# Minibinder variants against a MarR family regulator

The target is a MarR family DNA-binding transcriptional regulator from Bacillota, possibly one domain of it.

Target sequence: MEKTLAYYVTVLRKDFKEYCSSELQKLGLTQGLFFFILYIGKHPNCSPSELSERLHMDAGHTNRTLTKLENSGFVLQDVNPDDRRAHILKLTKQGEEAFKIGHNLFSAWDNHILKDFSKKEKQDFLQTLDSLLKEGDHYVQPNMQPLNHRKCNIKK

Starting binder sequence: SKEKMERIIELLERIMGIAFGGPETEEARRRRNALLEQLREVLYQVEPTYAKLVDVMKEDPGDAFFYYMYFFLQ

A model of the two together, with the target as the first chain:
């Protein structure tokens, strides 16, 4: 029985999501904890209150998450040199290492799953996938489709 | 453009903050959906096929994390 494009897309999406979760789990991180590491790495010296406001988070949840990250060795809080009553957030060396792993996560997946492809074959494959996304737009043309049913949750 | 990429990242950070920051209330859902529609507009201006990611995130809100990482790494 021949496998379809829909089969491959469904399985690969699942495999990628599991890959990301597995790599984070090796570091002892959930997606939510890792999100904080990425944010703090991008916004060094932000305060817990700034983080809470920017992310629309409850302050209690923010503080509990930061405490967990501190206890796990990824984040530290220092006194703000411009306001000794305030704290600023920084990544530890371990936090910086986690940040770098996240920075490379997608390329590591591509290098693993496409390891037997040449550089040209990778480029051609990705260009073919890109053209498939553009073909999907054709299903919204009203004059070319009997009324069907636009309906479904499937647009192809 | 770099300005539009920074806007995409900012919107995704707010969307993620709602997803990880508390219970899924009706107000939280409304706020997330409003941010997703703003995100759709900016994504479309960068690359029309990127706007499809908004529909994916509405169906599976956890996917916002992967698209945040994707755009963060640009």
């Amino acid at each position: 029985m021949e496998k379809t494009l829909a089969y491959y897309v469904t399985v690969l999406r699942k495999d990628f999501k599991e890959y990301c979760s597995s790599e984070l789990q090796k570091l002892g991180l959930t997606q939510g904890l890792f999100f904080f590491i990425l944010y703090i790495g991008k916004h060094p010296n932000c305060s817990p209150s700034e983080l809470s406001e920017r992310l629309h988070m409850d302050a209690g949840h923010t503080n509990r998450t930061l405490t967990k990250l501190e206890n796990s060795g990824f984040v530290l809080q220092d006194v703000n040199p411009d306001d000794r009553r305030a704290h600023i957030l920084k990544l530890t060396k371990q936090g910086e290492e986690a940040f770098k792993i996240g920075h490379n996560l997608f390329s590591a997946w591509d290098n693993h799953i496409l390891k037997d492809f040449s550089k040209k074959e990778k480029q051609d494959f990705l260009q073919t996938l890109d053209s498939l996304l553009k073909e999907g737009d054709h299903y919204v043309q009203p004059n070319m489709q009997p009324l069907n049913h636009r309906k479904c949750n499937i647009k192809k | 453009s770099k300005e539009k990429m920074e806007r995409i990242i900012e919107l995704l950070e707010r969307i993620m903050g709602i997803a990880f920051g508390g219970p899924e209330t009706e107000e939280a859902r409304r706020r997330r959906n409003a941010l997703l529609e703003q995100l759709r507009e900016v994504l479309y201006q960068v690359e029309p096929t990127y706007a499809k990611l908004v529909d994916v995130m509405k169906e599976d809100p956890g996917d916002a994390f992967f698209y945040y990482m994707y755009f963060f790494l640009q």

All structures and binding effects here are computed, and none has been tested experimentally.

## Helix 1 and the target surface from Gln31 to His43

Trial 1 makes the binder replacements Phe20Arg + Lys52Ile. Phe20 rests against target Gln31, Gly32 and Phe35, while Lys52 forms a salt bridge with target Asp137 and a hydrogen bond to the Leu133 backbone. It would seem that the pair leaves predicted affinity lower. Arg20 loses target Phe35 and a backbone hydrogen bond to His61, and Ile52 trades its polar bonds for contact with target His138 and Val140. Either loss could be responsible. The starting design remains the parent sequence, on which the next trial builds.

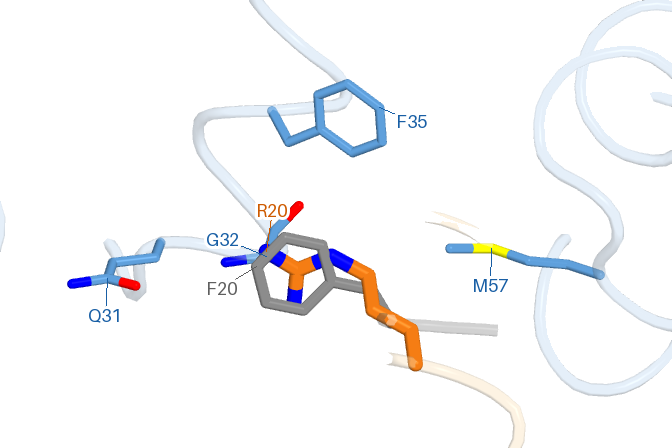
Phe20Arg, with the old side chain gray, the new one orange, and target Gln31, Gly32, Phe35 and Met57 blue. The close-ups each come from a single predicted structure, whose polar contacts are dashed; only those that persist from model to model count as bonds in the text.

Trial 2 is Glu13Phe + Tyr70Val. Glu13 touches target Tyr39 and hydrogen-bonds to His43; Tyr70 meets target Phe106. If both replacements are made, predicted binding is likely to be comparable. The binder shifts, Phe13 spreads across target Phe35, Leu38, Tyr39, Lys42 and His43, and binder Glu10 takes over the hydrogen bond, perhaps compensating. Neither replacement is kept.

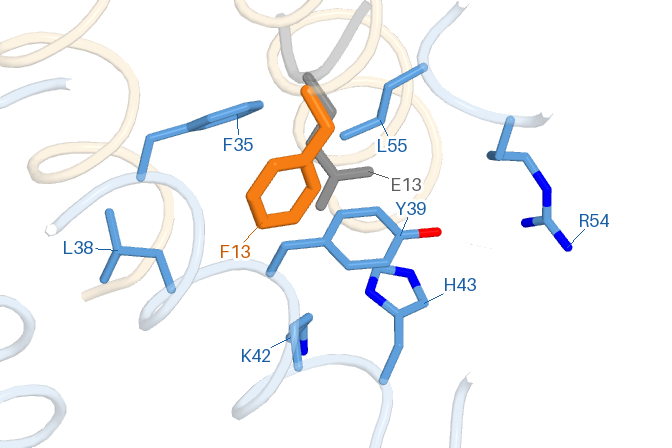
Glu13Phe with target Phe35, Leu38, Tyr39, Lys42 and His43.

Trial 3 shortens the same glutamate and changes Val56, which grazes target Arg13. Consider Glu13Asp + Val56Ser, which tends to leave modeled binding alone. Asp13 keeps target Tyr39 but loses the His43 bond, and Ser56 has no lasting contact. That bond appears dispensable here. The parent sequence stays.

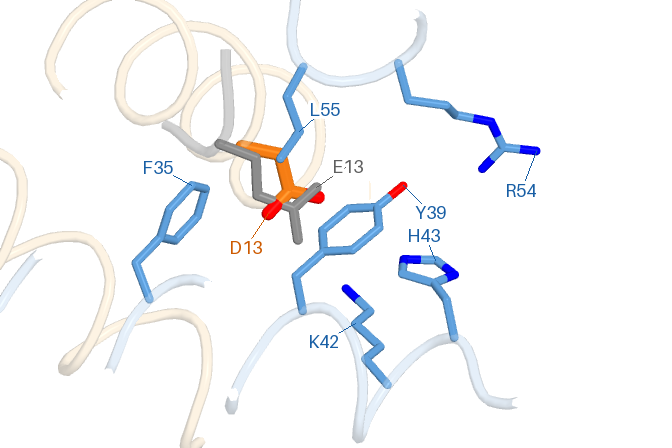
Glu13Asp with target Tyr39, Lys42 and His43.

Trial 4 is Phe20Leu + Phe66Leu. Phe20 occupies its patch around target Gly32, and Phe66 lies against target Phe16, Lys17 and Cys20. With these replacements, the predicted association seems to hold. Leu20 keeps target Gly32, Phe35 and the His61 bond and adds Ile154 and Lys156, while Leu66 retains target Lys17 and Cys20. Leucine probably preserves enough nonpolar surface at both sites. The pair is not carried forward.

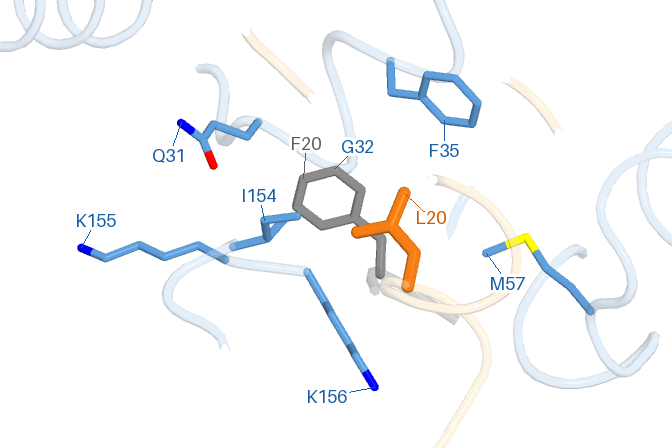
Phe20Leu with target Gly32, Phe35, Ile154 and Lys156.

## Helix 4 beside target Phe34 and Phe35

Trial 5 is Phe65Leu, at a ring that contacts target Leu24, Gln31 and Phe34. With this replacement, computed binding improves. Leu65 sits against target Gln31 and Phe35, and binder Met69 gains target Leu38, although binder Asp60 loses its salt bridge to target Arg13. The smaller hydrophobic side chain may let helix 4 seat more comfortably. Phe65Leu enters the parent sequence.

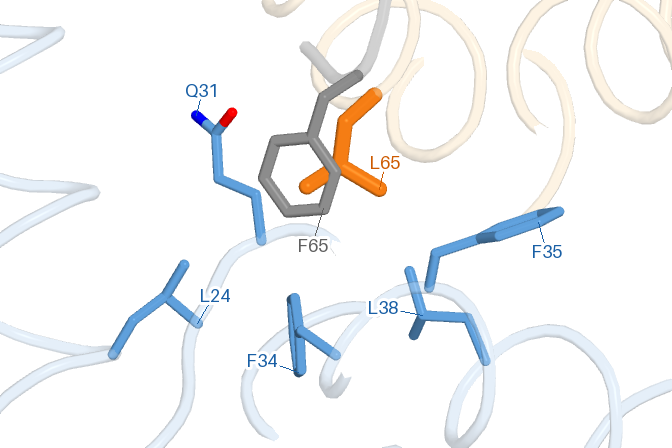
Phe65Leu with target Leu24, Gln31, Phe34 and Phe35.

## Helix 1 and target Arg54 to Met57

Trial 6 is Glu13Asp + Gly21Thr. Glu13 now forms a salt bridge with target Arg54 besides engaging Tyr39 and His43, and Gly21 skims target Met57, Asp58 and His61. For this pair, predicted binding suffers. Asp13 keeps the salt bridge and meets target Leu55 but gives up Tyr39 and His43; Thr21 presses on target Met57 and His61. Since Asp13 is tolerated in trial 3, the cost may come from threonine's bulk or from the changed parent sequence. Both are dropped.

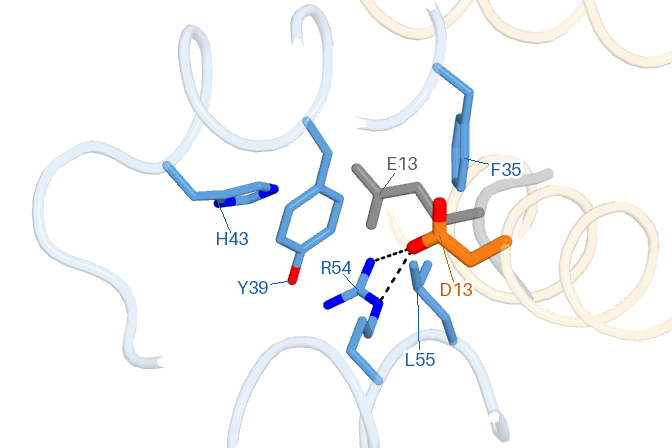
Glu13Asp with target Tyr39, His43, Arg54 and Leu55.

Trial 7 is Arg14Asp + Glu41Tyr. Arg14 brushes target Arg54, and Glu41, on helix 2, has no stable target partner. It would seem that the pair leaves predicted affinity where it was. Asp14 forms a salt bridge with target Arg54, while Tyr41 stays unengaged. The cost of stripping water from the charges may cancel their attraction. The parent sequence is unchanged.

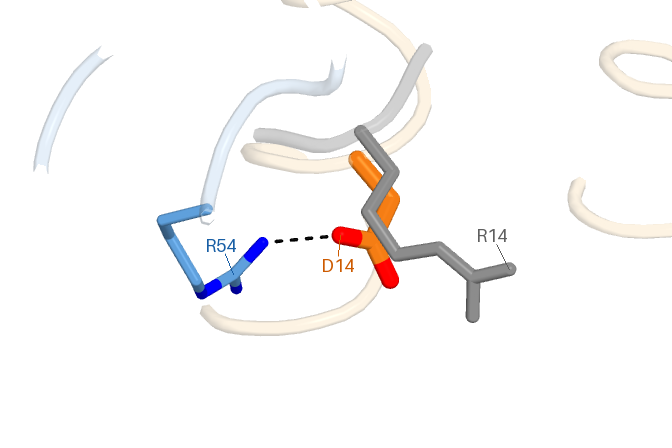
Arg14Asp with target Arg54.

Trial 8 is Glu13Gln, which removes the charge facing target Tyr39, His43 and Arg54. If it is made, modeled binding is likely to be poorer. Gln13 touches target Tyr39 and Leu55, with neither the hydrogen bond nor the salt bridge. Losing both plausibly explains the result; the uncharged Phe13 of trial 2 had no such bridge to lose. Glu13 stays.

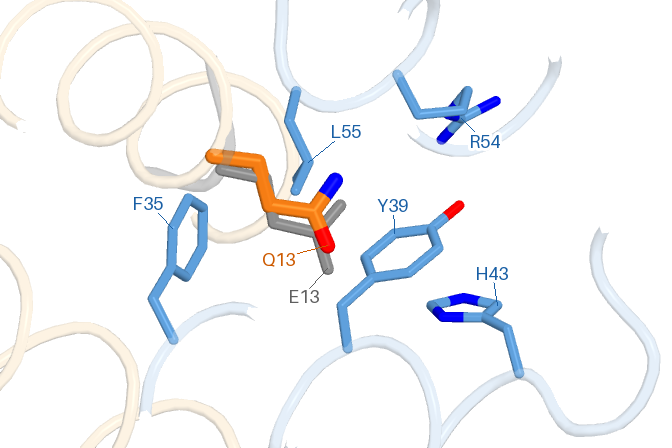
Glu13Gln with target Tyr39, His43, Arg54 and Leu55.

Trial 9 changes two lightly engaged residues, Gly17 near target Phe35, Leu55 and Met57, and Arg31 near target His56. Consider Gly17Met + Arg31Asn, which tends to worsen predicted binding. Met17 nestles among target Phe35, Phe36, Leu55 and Met57, Asn31 disengages, and binder Phe20 loses its backbone bond to target His61. Methionine may wedge the helix away, though its effect is not isolated. Neither is kept.

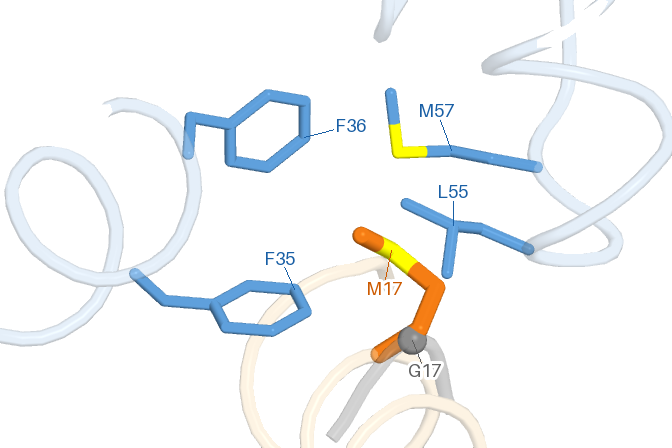
Gly17Met with target Phe35, Phe36, Leu55 and Met57.

## The target helices bearing Phe35 and Phe106

Trial 10 is Met69Ala + Tyr70Phe. Met69 reaches target Phe34, Leu38, Gly102, Leu105 and Phe106, the last shared with binder Tyr70. With this pair, the computed association seems to hold. Ala69 keeps only target Leu38, Phe70 stays on target Phe106, and binder Tyr67 joins it there. Neighbors may be making up for the missing methionine. The parent sequence stands.

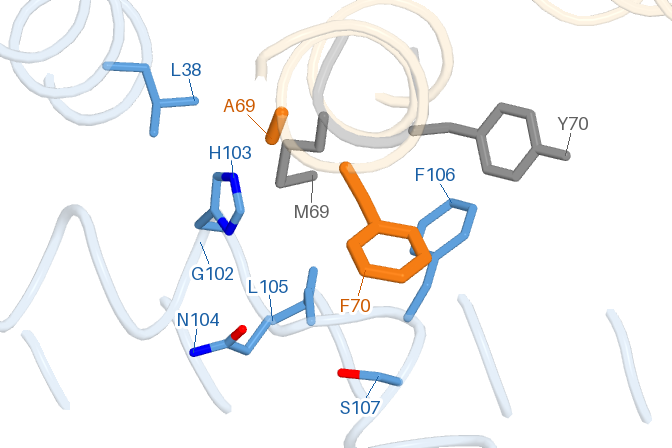
Met69Ala + Tyr70Phe with target Leu38, Gly102, Leu105 and Phe106.

Trial 11 is Met16Gly + Phe72Leu. Met16 leans on target Phe35, and Phe72 on target Lys42. With these replacements, predicted binding improves. Gly16 hardly reaches its old partner, while Leu72 retains its own. Binder Phe20, Arg31 and Leu65 gain target Phe36, His56 and Phe34, respectively. Less bulk may allow a closer fit, but neither replacement can be credited alone. Both join the parent sequence.

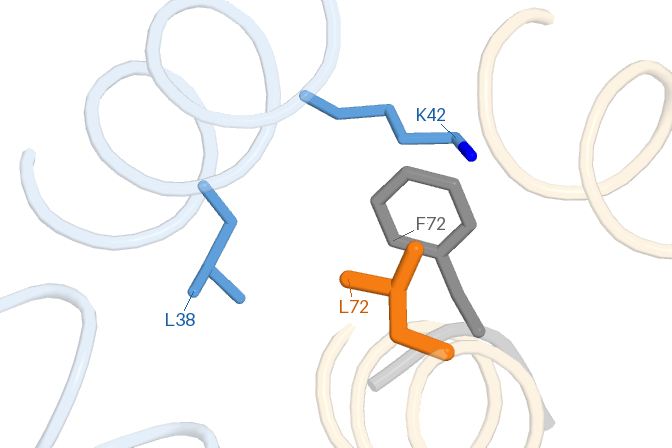
Phe72Leu with target Leu38 and Lys42.

Trial 12 is Glu41Tyr + Met69His, changing the unengaged glutamate and the methionine lodged between target Phe34 and Phe106. On this combination, modeled binding suffers. Tyr41 finds target Met144. His69 hydrogen-bonds to the backbone of target Gly102 and His103 but loses Phe34, Leu105 and Phe106. With Tyr41 tolerated in trial 7, the likelier cause is a rigid polar ring in a mostly nonpolar site. The pair is set aside.

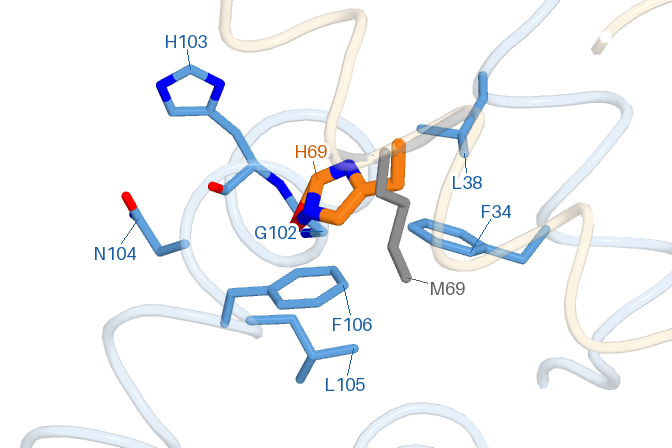
Met69His with target Phe34, Gly102, His103 and Phe106.

Trial 13 is Leu65Phe + Leu72Phe, restoring two starting residues. Leu65 contacts target Gln31, Phe34 and Phe35, and Leu72 contacts target Lys42. It would seem that the pair leaves predicted affinity far lower. Phe65 exchanges target Phe35 for Leu24 and Leu38, and Phe72 adds target Phe99 and His103. Meanwhile binder Phe20, Tyr68 and Met69 lose target Phe36, Tyr39 and Phe34, respectively. The rings probably disturb their neighbors' fit, consistent with trial 5. Both leucines stay.

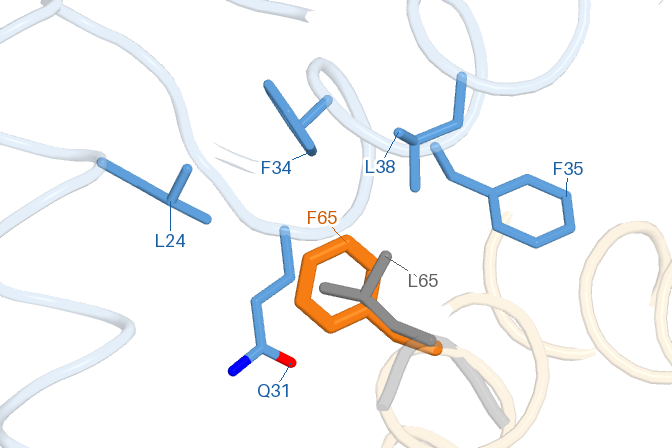
Leu65Phe with target Leu24, Phe34, Phe35 and Leu38.

Trial 14 is Ile18Leu + Phe20Asn. Ile18 just reaches target Leu55, while Phe20 covers target Gln31, Gly32, Phe35 and Phe36. If these replacements are made, binding is expected to be poorer. Leu18 meets target His56, but Asn20 makes only glancing contacts and loses the backbone bond to target His61. A short amide is probably a poor substitute for the hydrophobic ring. Neither is retained.

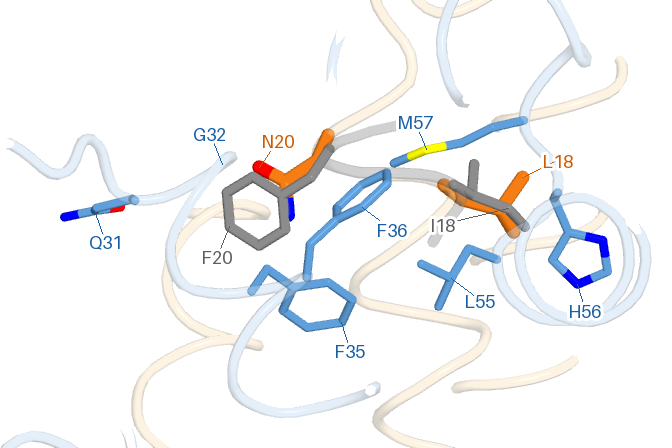
Ile18Leu + Phe20Asn with target Gly32, Phe35, Phe36 and His56.

Trial 15 trims Met69, still spanning target Phe34 to Phe106, and Leu73, which lies on target His103. Consider Met69Ala + Leu73Ser, which tends to improve computed binding. Ala69 only skims target Leu38 and Gly102, Ser73 keeps target His103, and binder Phe66 gains target Leu105 and Phe106. The freed space may let that ring settle in. Ala69 brings no gain in trial 10, so Ser73 or the different background may matter. Both enter the parent sequence.

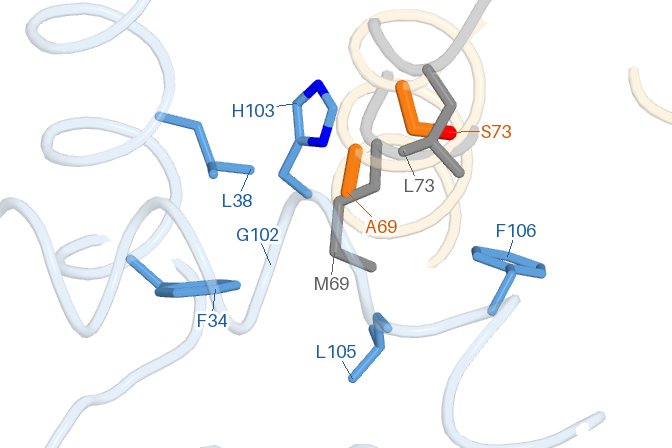
Met69Ala + Leu73Ser with target Leu38, Gly102, His103 and Phe106.

## Positions facing target Arg54, Phe106 and Gln31

Trial 16 is Arg14Tyr, at a residue in faint contact with target Arg54 and His56. With this replacement, the predicted association seems to hold. Tyr14 lies along target Arg54, apparently too peripheral a contact to matter. Arg14 remains.

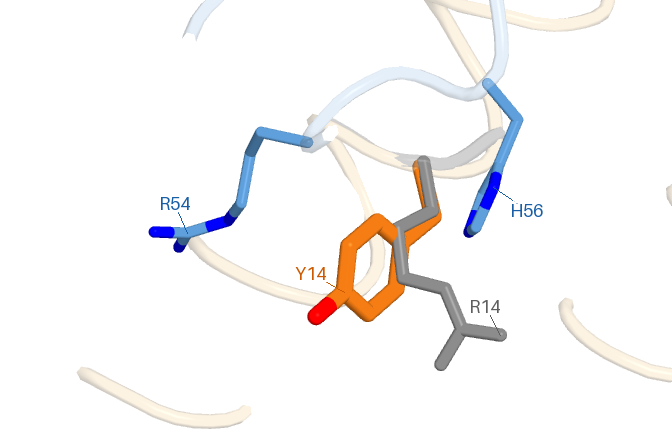
Arg14Tyr with target Arg54 and His56.

Trial 17 is Ala69Ile, enlarging the side chain that grazes target Leu38 and Gly102. With it, modeled binding weakens. Ile69 contacts target Phe34, Leu38, Leu105 and Phe106, but binder Phe66 and Tyr67 lose target Leu105 and Phe106, respectively. The branched side chain seems to compete with these rings for room. Ala69 stays.

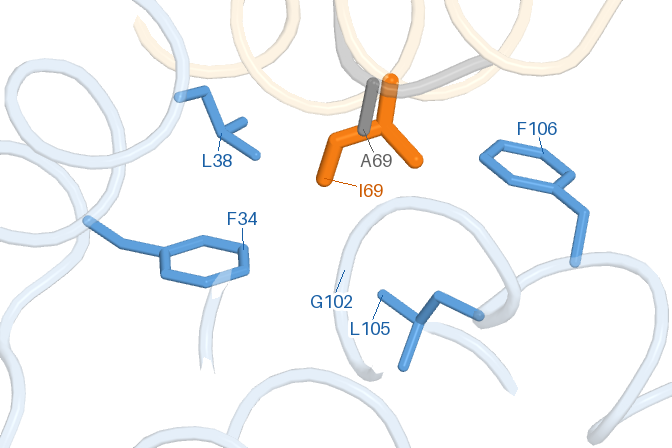
Ala69Ile with target Phe34, Leu38, Leu105 and Phe106.

Trial 18 is Tyr70Phe, removing the hydroxyl from a ring on target Phe106. On this change, predicted binding is essentially unaffected. Phe70 makes the same contact, suggesting that the hydroxyl contributes little. The parent sequence keeps Tyr70.

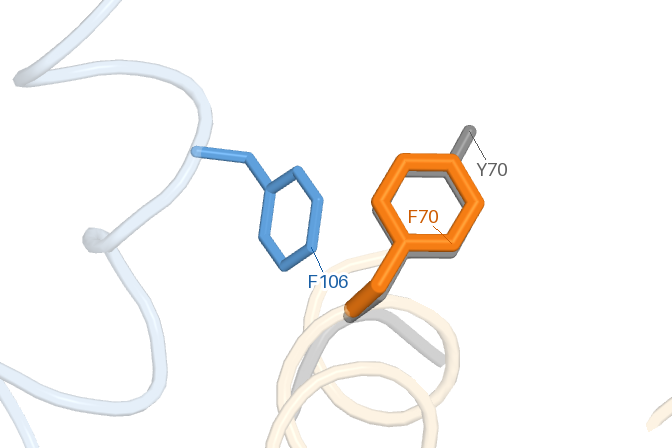
Tyr70Phe with target Phe106.

Trial 19 is Arg14Ala + Phe20Arg. Arg14 borders target Arg54 and His56, and Phe20 rests on target Gln31, Gly32 and Phe35. It would seem that the pair leaves computed affinity lower. Ala14 remains marginal. Arg20 hydrogen-bonds to target Gln31 and keeps Phe35, but loses Gly32 and the His61 bond. Position 14 tolerates other replacements, so Arg20 is the likelier cause. Neither is adopted.

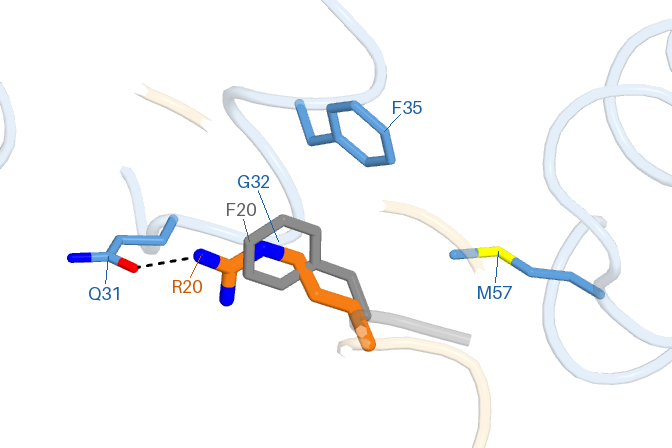
Phe20Arg with target Gln31, Gly32, Phe35 and Met57.

## The whole interface

The best design carries Met16Gly + Phe65Leu + Met69Ala + Phe72Leu + Leu73Ser. It is predicted to bind far better than the start, and its interface is modeled with confidence.

Final binder sequence: SKEKMERIIELLERIGGIAFGGPETEEARRRRNALLEQLREVLYQVEPTYAKLVDVMKEDPGDALFYYAYFLSQ

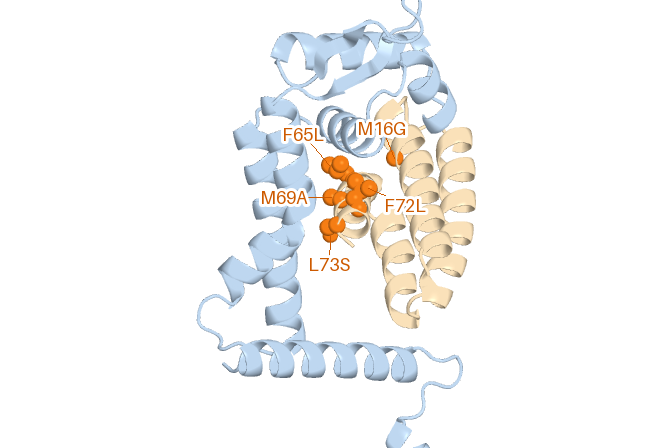
The final complex, with the target pale blue, the binder pale orange, and side chains that differ from the start as orange spheres.

The predictions favor a hydrophobic helix 4 that is not overfilled. Binder Leu65 and Tyr68 cover the surface around target Phe35, while binder Phe66, Tyr67 and Tyr70 gather on target Phe106. Leucine is preferred to phenylalanine at binder position 65, and tyrosine or phenylalanine serves at 70. Alanine is preferred to isoleucine at 69, where histidine also looks unfavorable. The smaller Gly16, Leu72 and Ser73 are supported only as parts of pairs.

On helix 1, the models favor a hydrophobic residue at position 20, phenylalanine or probably leucine, and glutamate over glutamine at 13, facing target Tyr39 and His43. Binder position 14 is permissive. Salt bridges from binder Lys52 to target Asp137, and from binder Asp60 and Asp63 to target Lys17, round out the interface, though none is tested alone. The predictions argue against arginine or asparagine at binder position 20, paired phenylalanines at 65 and 72, and, more tentatively, added bulk at Gly17 or Gly21. Against this target, a larger side chain can gain contacts of its own while costing its neighbors theirs.